The target is a response regulator transcription factor from Actinomycetota, and the sequence used may cover only one of its domains.

Target sequence: MERAIRVLLVEDNDVYRLSLEFLLDRYDGLEVVGSVAMGSAAATACSELEADVVVIDYRLPDMDGSEVAAELRERCLEASVVFLSASAGRDETAAARAAGVALVRKDEGVEVLVGAVRAAMEG

Starting design, a 63-residue minibinder: SPPKTKKQLRHVLQLLREIIDEAGLSEELWQEVERRFEENAGSPERNVEVIREFKRKEFGIDQ

This is the structural model for those sequences.
Amino acid sequence: MERAIRVLLVEDNDVYRLSLEFLLDRYDGLEVVGSVAMGSAAATACSELEADVVVIDYRLPDMDGSEVAAELRERCLEASVVFLSASAGRDETAAARAAGVALVRKDEGVEVLVGAVRAAMEG
Amino acid sequence: SPPKTKKQLRHVLQLLREIIDEAGLSEELWQEVERRFEENAGSPERNVEVIREFKRKEFGIDQ
């Protein structure tokens, strides 16, 4: 029996977060185990929920995605990271490259994000 | 600001369209959701309620 990929969402926009959580949870092999609105909540949530992949909106009100990823590397060692971005600007693209994690644009469709989440488990 | 709000709205509507398409729900339901989001421009709280109502009515989900 194959275990679902446990996904944690970090996204400050309530409407987007609710919608994305709902949509992702409909995909076979994925389970959204939780969502938080602030980067500062991500590491605790990741550890407590035993997340496999953390999907992080790069621009959060309290932190950027690089800061969240750094905290996860110390407090949620088993989790992989995927960055999600509205703009995929220069800073965001550089940060993703430096961290060796995927950056997915919000306008690329959910299947691209699902593919990135699945790929993060393989590597 | 208006440009960021419009972009966020488009991303949300894109997700909802994908849900409606995947679930085989009607074009009429899509048009109603889109209209309500436009009517609620500038009110994220009201749009959260639209999402919750949509989930409850169409999928039986209460959150």
């Amino acid at each position: 029996m194959e275990r679902a990929i446990r996904v944690l969402l970090v996204e400050d926009n309530d409407v987007y977060r609710l919608s994305l959580e709902f949509l992702l949870d409909r995909y076979d092999g994925l389970e959204v185990v939780g969502s938080v609105a602030m980067g500062s909540a991500a590491a605790t949530a990741c550890s407590e929920l035993e997340a496999d992949v953390v999907v992080i909106d790069y621009r959060l009100p309290d932190m950027d995605g690089s800061e969240v990823a750094a905290e996860l590397r110390e407090r949620c060692l088993e989790a992989s990271v995927v960055f999600l971005s509205a703009s995929a600007g220069r800073d965001e693209t550089a940060a993703a490259r430096a961290a060796g994690v995927a950056l997915v644009r919000k306008d690329e469709g959910v299947e691209v994000l699902v593919g990135a989440v699945r790929a993060a488990m393989e590597g | 600001s208006p440009p960021k709000t419009k972009k966020q709205l488009r991303h949300v509507l894109q997700l909802l369209r994908e849900i409606i398409d995947e679930a085989g729900l009607s074009e009429e339901l899509w048009q109603e959701v889109e209209r309500r989001f436009e009517e609620n421009a500038g009110s994220p709280e009201r749009n959260v309620e639209v999402i919750r109502e949509f989930k409850r009515k169409e999928f039986g989900i209460d959150q």

The site centres on a helical stretch of the target bearing Val15, Tyr16, Leu18, Ser19, Leu20, Phe22 and Leu23. Around this mostly hydrophobic surface lie target Asn13 and Asp14 at one end, Arg26 and Tyr27 at the other, and Ala86, Lys106, Asp107, Val110 and Glu111 alongside. The binder meets it mainly with helices 1 and 3.

All structures and binding outcomes here come from computed predictions, not measurements. Each trial changes binder residues in the current lead, initially the starting design.

## Trial 1

Here Leu15Ser with Ile51Trp lowers predicted binding. In the current lead, Leu15 on helix 1 rests against target Tyr16, Ser19, Leu20 and Leu23, while Ile51 on helix 3 meets target Val15. The variant cannot be placed reliably. Serine probably leaves a hydrophobic patch uncovered and tryptophan may crowd its surroundings, but their effects cannot be separated.

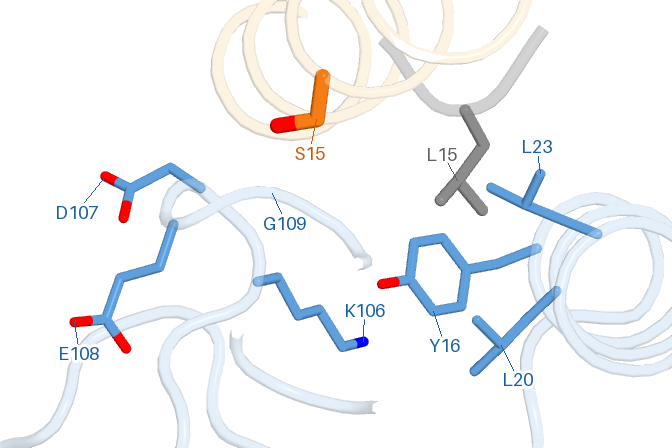
Leu15Ser overlaid on the lead's pose, with the old side chain gray, the new one orange, and target residues including Tyr16, Leu20 and Leu23 blue. Throughout, dashed lines are the polar contacts of just the one model drawn; the discussion ignores those that don't recur across predictions.

## Trial 2

Relative to the current lead, Lys55Gln with Phe59Ile is predicted to disfavor complex formation. Both original residues sit on helix 3 and lie against target Phe22, and the variant has no dependable docking arrangement. Lysine's long carbon chain and phenylalanine's ring may cover that aromatic residue better than their shorter replacements.

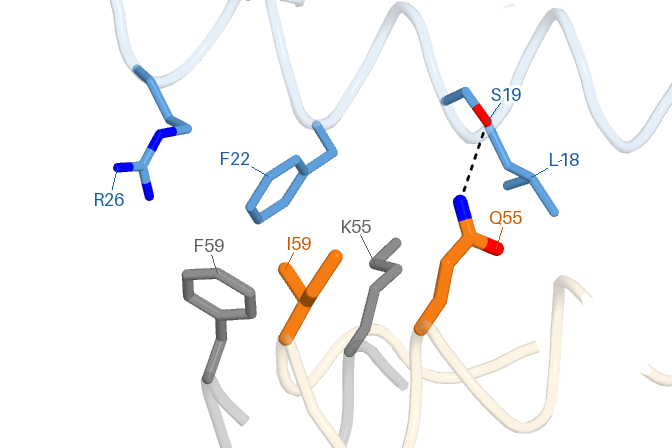
Lys55Gln and Phe59Ile with target Leu18, Ser19, Phe22 and Arg26.

## Trial 3

For His11Val with Glu18Tyr, the predicted verdict is neutral. On helix 1, Val11 keeps histidine's contacts with target Tyr16 and Lys106 but loses Ala86 and Asp107. Tyr18 exchanges glutamate's hydrogen bond to the target Val110 backbone for bonds to target Tyr27 and Glu111. Gains and losses may cancel, and neither change is kept.

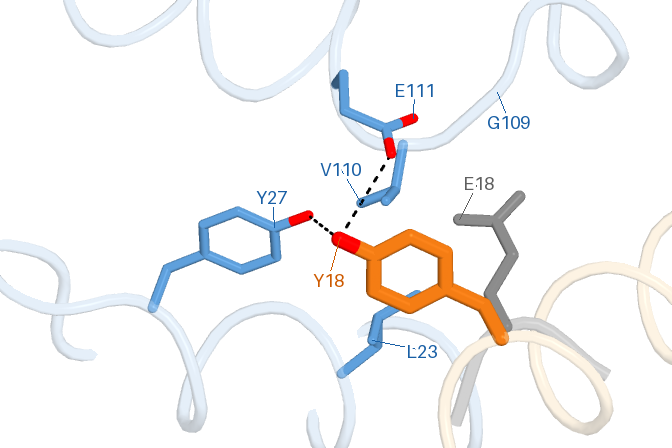
Glu18Tyr with target Leu23, Tyr27, Val110 and Glu111.

## Trial 4

Here His11Arg with Gln14Leu keeps predicted binding steady. Arg11 still reaches target Tyr16, Ala86 and Lys106, but both helix 1 positions let go of target Asp107, leaving Leu14 without a lasting partner. Elsewhere, binder Phe54 picks up target Phe22 and binder Phe59 meets target Arg26. The lost contacts appear replaceable, and the lead stands.

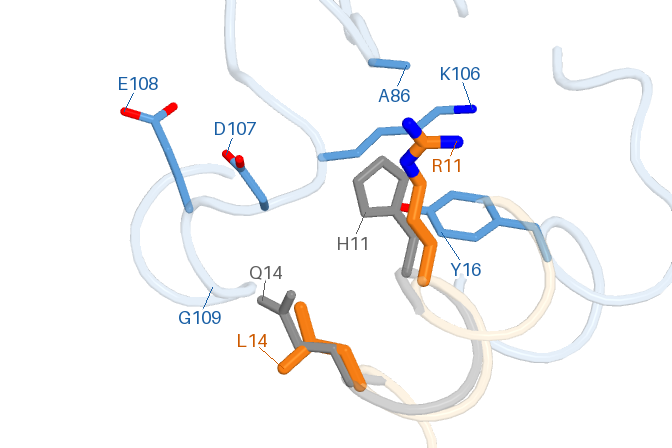
His11Arg and Gln14Leu with target Tyr16, Ala86, Lys106 and Asp107.

## Trial 5

Compared with the current lead, Thr5Ser with His11Gln seems to leave modelled complex formation unaffected. Position 5, in the N-terminal loop, has no persistent contact with either side chain. Gln11 retains target Tyr16 and Lys106 while giving up Ala86 and Asp107, again suggesting that histidine is not specifically needed. The lead is unchanged.

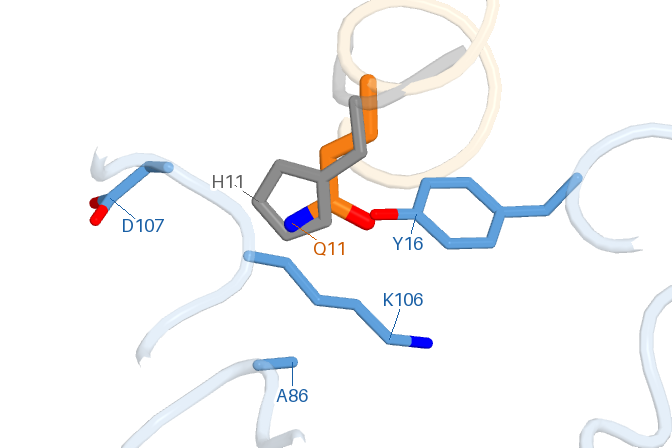
His11Gln with target Tyr16, Ala86, Lys106 and Asp107.

## Trial 6

The verdict on Leu16Glu with Ile51Tyr is a predicted loss. Binder Leu16 on helix 1 only grazes target Ser19, and binder Ile51 leans on target Val15. With no trustworthy structure for the variant, the cause is uncertain. Glutamate may put charge in a sheltered spot, or an aromatic ring may be too bulky at position 51.

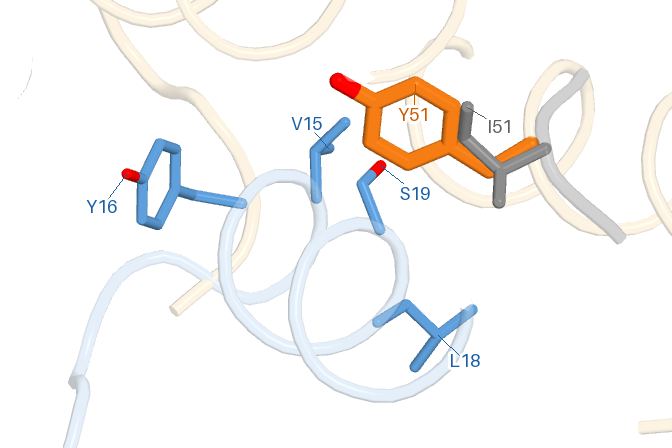
Ile51Tyr overlaid on the lead's pose, with target Val15, Tyr16, Leu18 and Ser19.

## Trial 7

Here Lys4Leu with Val48Met greatly raises predicted binding. Lys4 in the loop has no regular partner, whereas Leu4 settles onto target Val15. On helix 3, Met48 keeps valine's contacts with target Asp14 and Val15 and extends to Leu18. Binder Ser1 also gains a hydrogen bond to target Asp14, although binder Ile51 and Ile61 lose their contacts with target Val15 and Phe22, respectively. Fuller hydrophobic coverage of this end of the target helix plausibly explains the gain. The variant becomes the current lead.

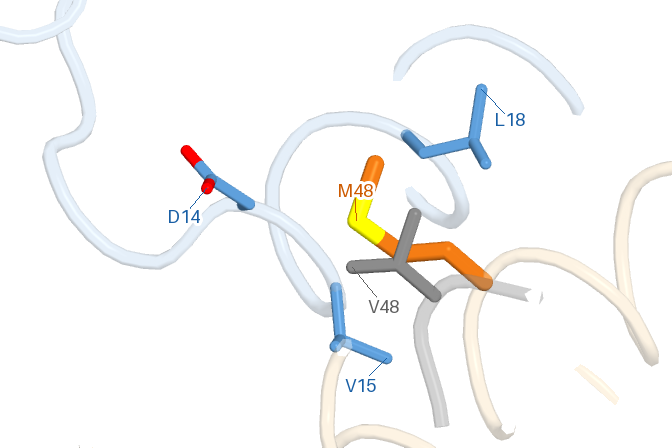
Val48Met with target Asp14, Val15 and Leu18.

## Trial 8

Against the current lead, Lys7Gln with Lys55Trp is predicted to strongly disfavor complex formation. Lys7 on helix 1 donates a hydrogen bond to the target Ala86 backbone, and binder Lys55 lies along target Phe22. No convincing bound arrangement emerges for the variant. A rigid indole may not fit where flexible lysine does, though either change could contribute.

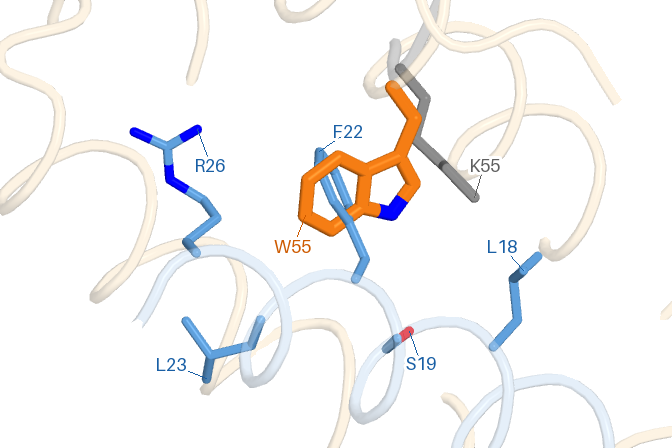
Lys55Trp overlaid on the lead's pose, with target Leu18, Phe22 and Arg26.

## Trial 9

For Lys7Glu with His11Gln, the computed verdict is neutral. Glu7 loses lysine's hydrogen bond to target Ala86, and Gln11 touches only target Tyr16. Binder Gln14 gains a hydrogen bond to the target Lys106 backbone, which may compensate. Even a charge reversal seems tolerable at position 7, but the lead stays as it is.

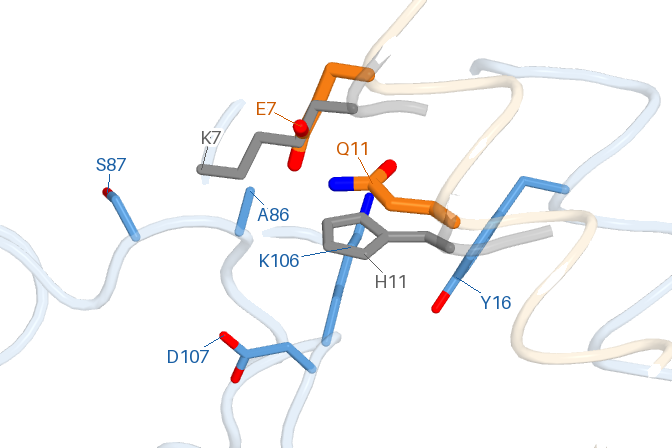
Lys7Glu and His11Gln with target Tyr16, Ala86, Lys106 and Asp107.

## Trial 10

Here Glu18Arg with Glu22Asn sharply lowers predicted binding. On helix 1 of the lead, Glu18 contacts target Leu23 and accepts a hydrogen bond from the target Val110 backbone, while Glu22 forms a salt bridge with target Arg26. The variant's placement is unresolved. Arginine cannot accept that hydrogen bond, and short, neutral asparagine probably offers little in place of the salt bridge.

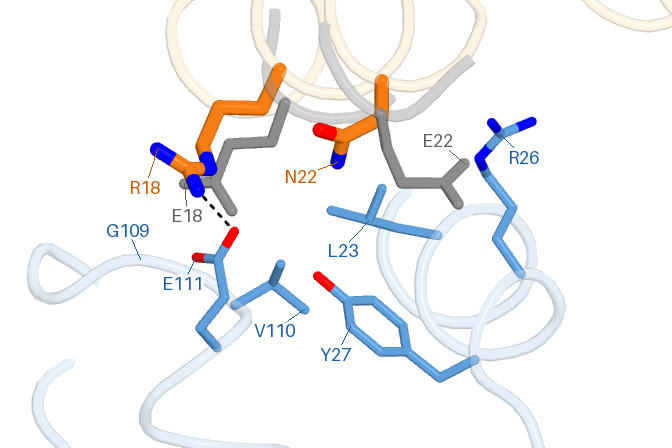
Glu18Arg and Glu22Asn with target Leu23, Arg26, Tyr27 and Val110.

## Trial 11

Relative to the current lead, Leu15Tyr with Glu22Met is predicted to strongly favor complex formation. Tyr15 preserves leucine's contacts with target Tyr16, Ser19, Leu20 and Leu23 and adds a hydrogen bond to target Tyr16. Met22 replaces the salt bridge with packing against target Arg26 and Tyr27, and the binder Pro2 backbone gains a hydrogen bond to target Asn13. Tyrosine likely suits the central patch by combining bulk with a polar tip, while methionine can lie along an arginine stem and an aromatic ring. Both changes carry forward.

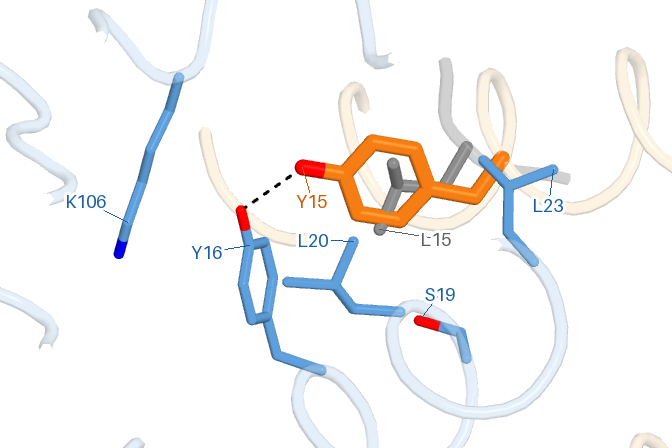
Leu15Tyr with target Tyr16, Ser19, Leu20 and Leu23.

## Trial 12

The verdict on Leu4Trp with Val12Thr is a large predicted loss. In the lead, Leu4 covers target Val15 and Tyr16, and Val12 on helix 1 sits against target Tyr16 and Ser19. The variant yields no reliable complex. Tryptophan may be too large for the loop position, and threonine may bury a hydroxyl without a partner.

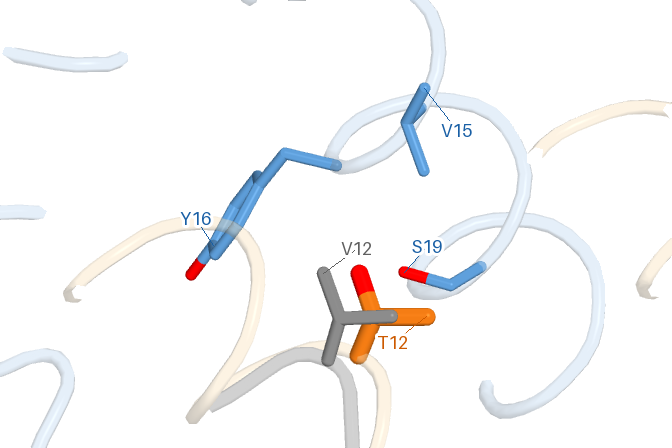
Val12Thr overlaid on the lead's pose, with target Val15, Tyr16 and Ser19.

## Trial 13

Here Pro3Gln with Lys55Val greatly lowers predicted binding. Binder Pro3 only brushes target Asn13 but may stiffen the loop, while binder Lys55 contacts target Phe22. Valine has less reach than lysine and is less suited to a helix. Either effect could matter, and the variant's modelled position is too uncertain to tell.

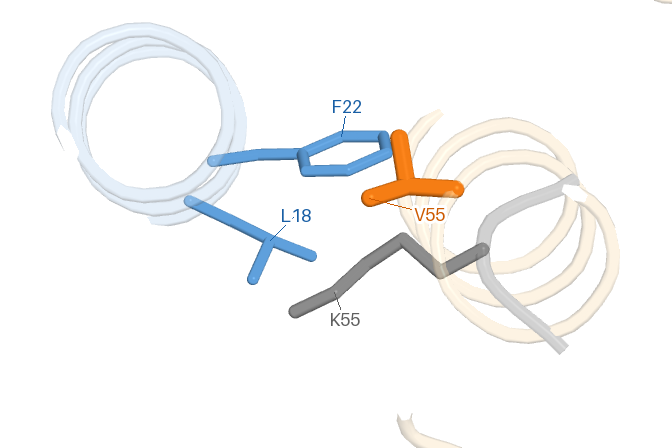
Lys55Val overlaid on the lead's pose, with target Leu18 and Phe22.

## Trial 14

Compared with the current lead, Phe37Met with Pro44Val seems to favor modelled complex formation. On helix 2, Met37 only skims target Val15, where phenylalanine makes full contact. On helix 3, Val44 is marginal like the proline it replaces, just reaching target Asp14 and Val15. These contacts do not explain the gain. It may be indirect, since binder Ser1 now touches target Asn13 and regains a hydrogen bond to target Asp14. This variant becomes the current lead.

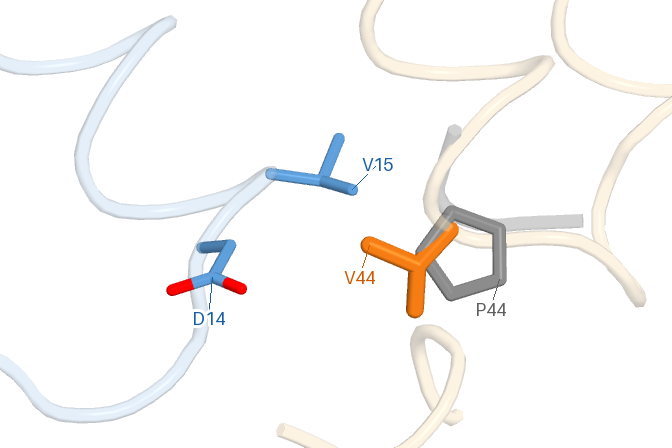
Pro44Val with target Asp14 and Val15.

## Trial 15

For Val44Lys with Met48Tyr, the predicted verdict is a loss. Lys44 forms a salt bridge with target Asp14, and Tyr48 keeps methionine's contacts with target Asp14, Val15 and Leu18. However, binder Ser1 loses its hold on target Asn13 and Asp14. The larger side chains may displace the binder's N-terminus, costing more than the salt bridge returns.

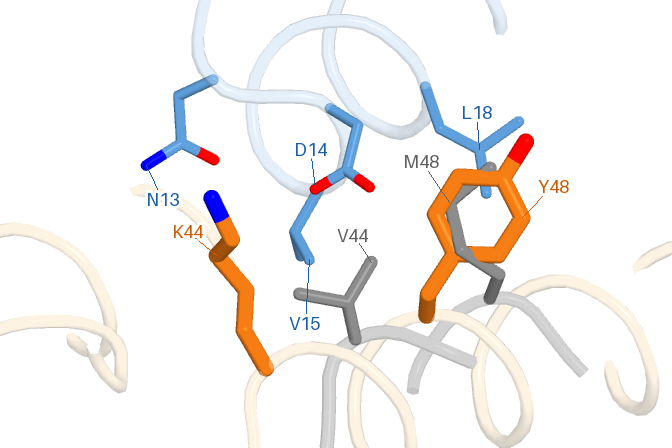
Val44Lys and Met48Tyr with target Asn13, Asp14, Val15 and Leu18.

## Trial 16

Here Ser1Ala with Glu18Pro lowers predicted binding. Ala1, lacking a hydroxyl, loses serine's hydrogen bonds to target Asp14, and the bond from binder Pro2 to target Asn13 also goes. Pro18 touches target Leu23 and Val110 and removes a negative charge close to target Glu111, but proline may strain helix 1. That strain, the released N-terminus or both could be responsible.

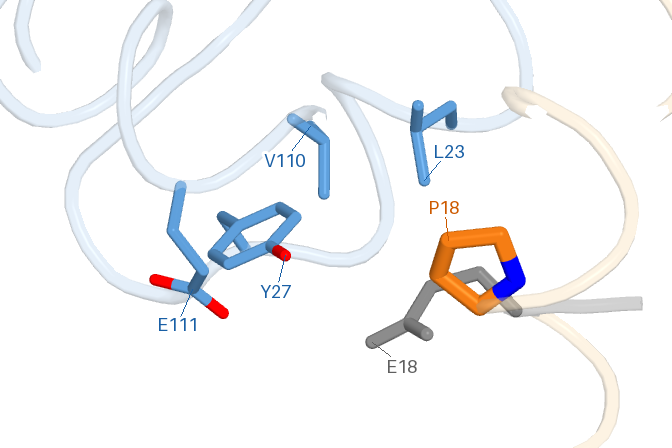
Glu18Pro with target Leu23, Tyr27, Val110 and Glu111.

## Trial 17

Against the current lead, Tyr15Val with Met37Val is expected to disfavor complex formation. Val15 still meets target Ser19, Leu20 and Leu23 but loses both the packing and the hydrogen bond with target Tyr16. Val37 gives up methionine's faint contact with target Val15. Poorer filling of the central patch is a likely cause, though the paired change prevents a firm assignment.

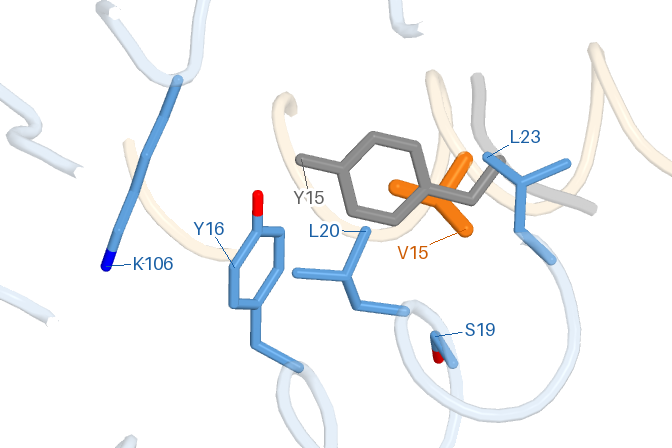
Tyr15Val with target Tyr16, Ser19, Leu20 and Leu23.

## Trial 18

The computed verdict on Lys7Ala with Ile51Val is neutral. Binder Lys7 by now scarcely reaches target Ala86, so alanine has little to lose. Val51 keeps isoleucine's contact with target Leu18, suggesting that a smaller branched side chain suffices there. Neither change is kept.

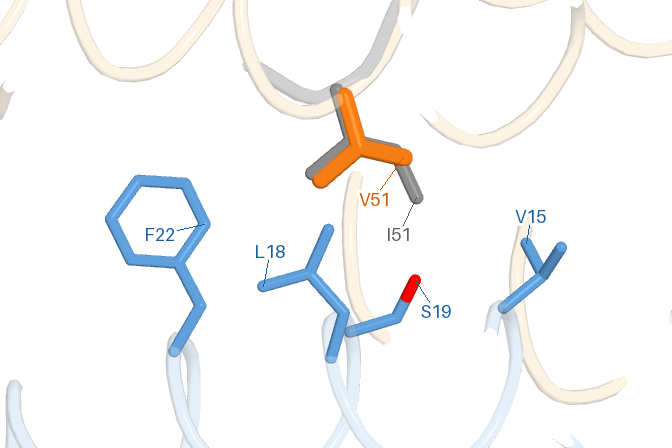
Ile51Val with target Val15, Leu18, Ser19 and Phe22.

## What the predictions favor

The best design is the trial 14 variant, carrying Lys4Leu, Leu15Tyr, Glu22Met, Phe37Met, Pro44Val and Val48Met. It has a confidently modelled interface and is predicted to bind far better than the start.

Final sequence: SPPLTKKQLRHVLQYLREIIDMAGLSEELWQEVERRMEENAGSVERNMEVIREFKRKEFGIDQ

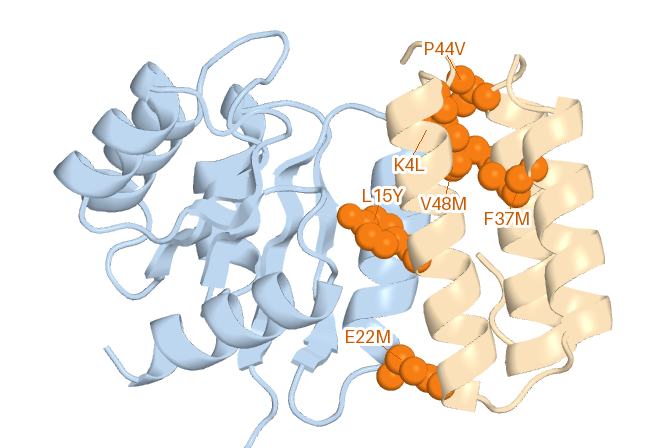
The final complex, with the target pale blue, the binder pale orange and side chains that differ from the start as orange spheres.

The predictions favor hydrophobic coverage along the target helix, supported by hydrogen bonds. Because changes come in pairs, preferences at single positions are inferences. At the centre, they favor tyrosine at binder position 15, with nonpolar Val12 and Ile19 on either side. Around target Val15 and Leu18, they favor aliphatic side chains: leucine at binder position 4, methionine at 48, and isoleucine or valine at 51. Binder Ser1 and Pro2 supply hydrogen bonds to target Asp14 and Asn13, and the binder pair Met37 and Val44 is favored nearby. At the far end, binder Met22 covers target Arg26 and Tyr27, while binder Phe54, Lys55 and Phe59 surround target Phe22.

Binder positions 5, 7, 11 and 14 appear tolerant. The predictions argue against small residues at 15, large aromatics at 4, 48 and 51, more polar residues at 12 and 16, arginine or proline at 18, asparagine at 22, and the tested replacements of Ser1, Lys55 and Phe59. They also give no reason to pursue a salt bridge at the expense of well-fitted packing or the N-terminal hydrogen bonds.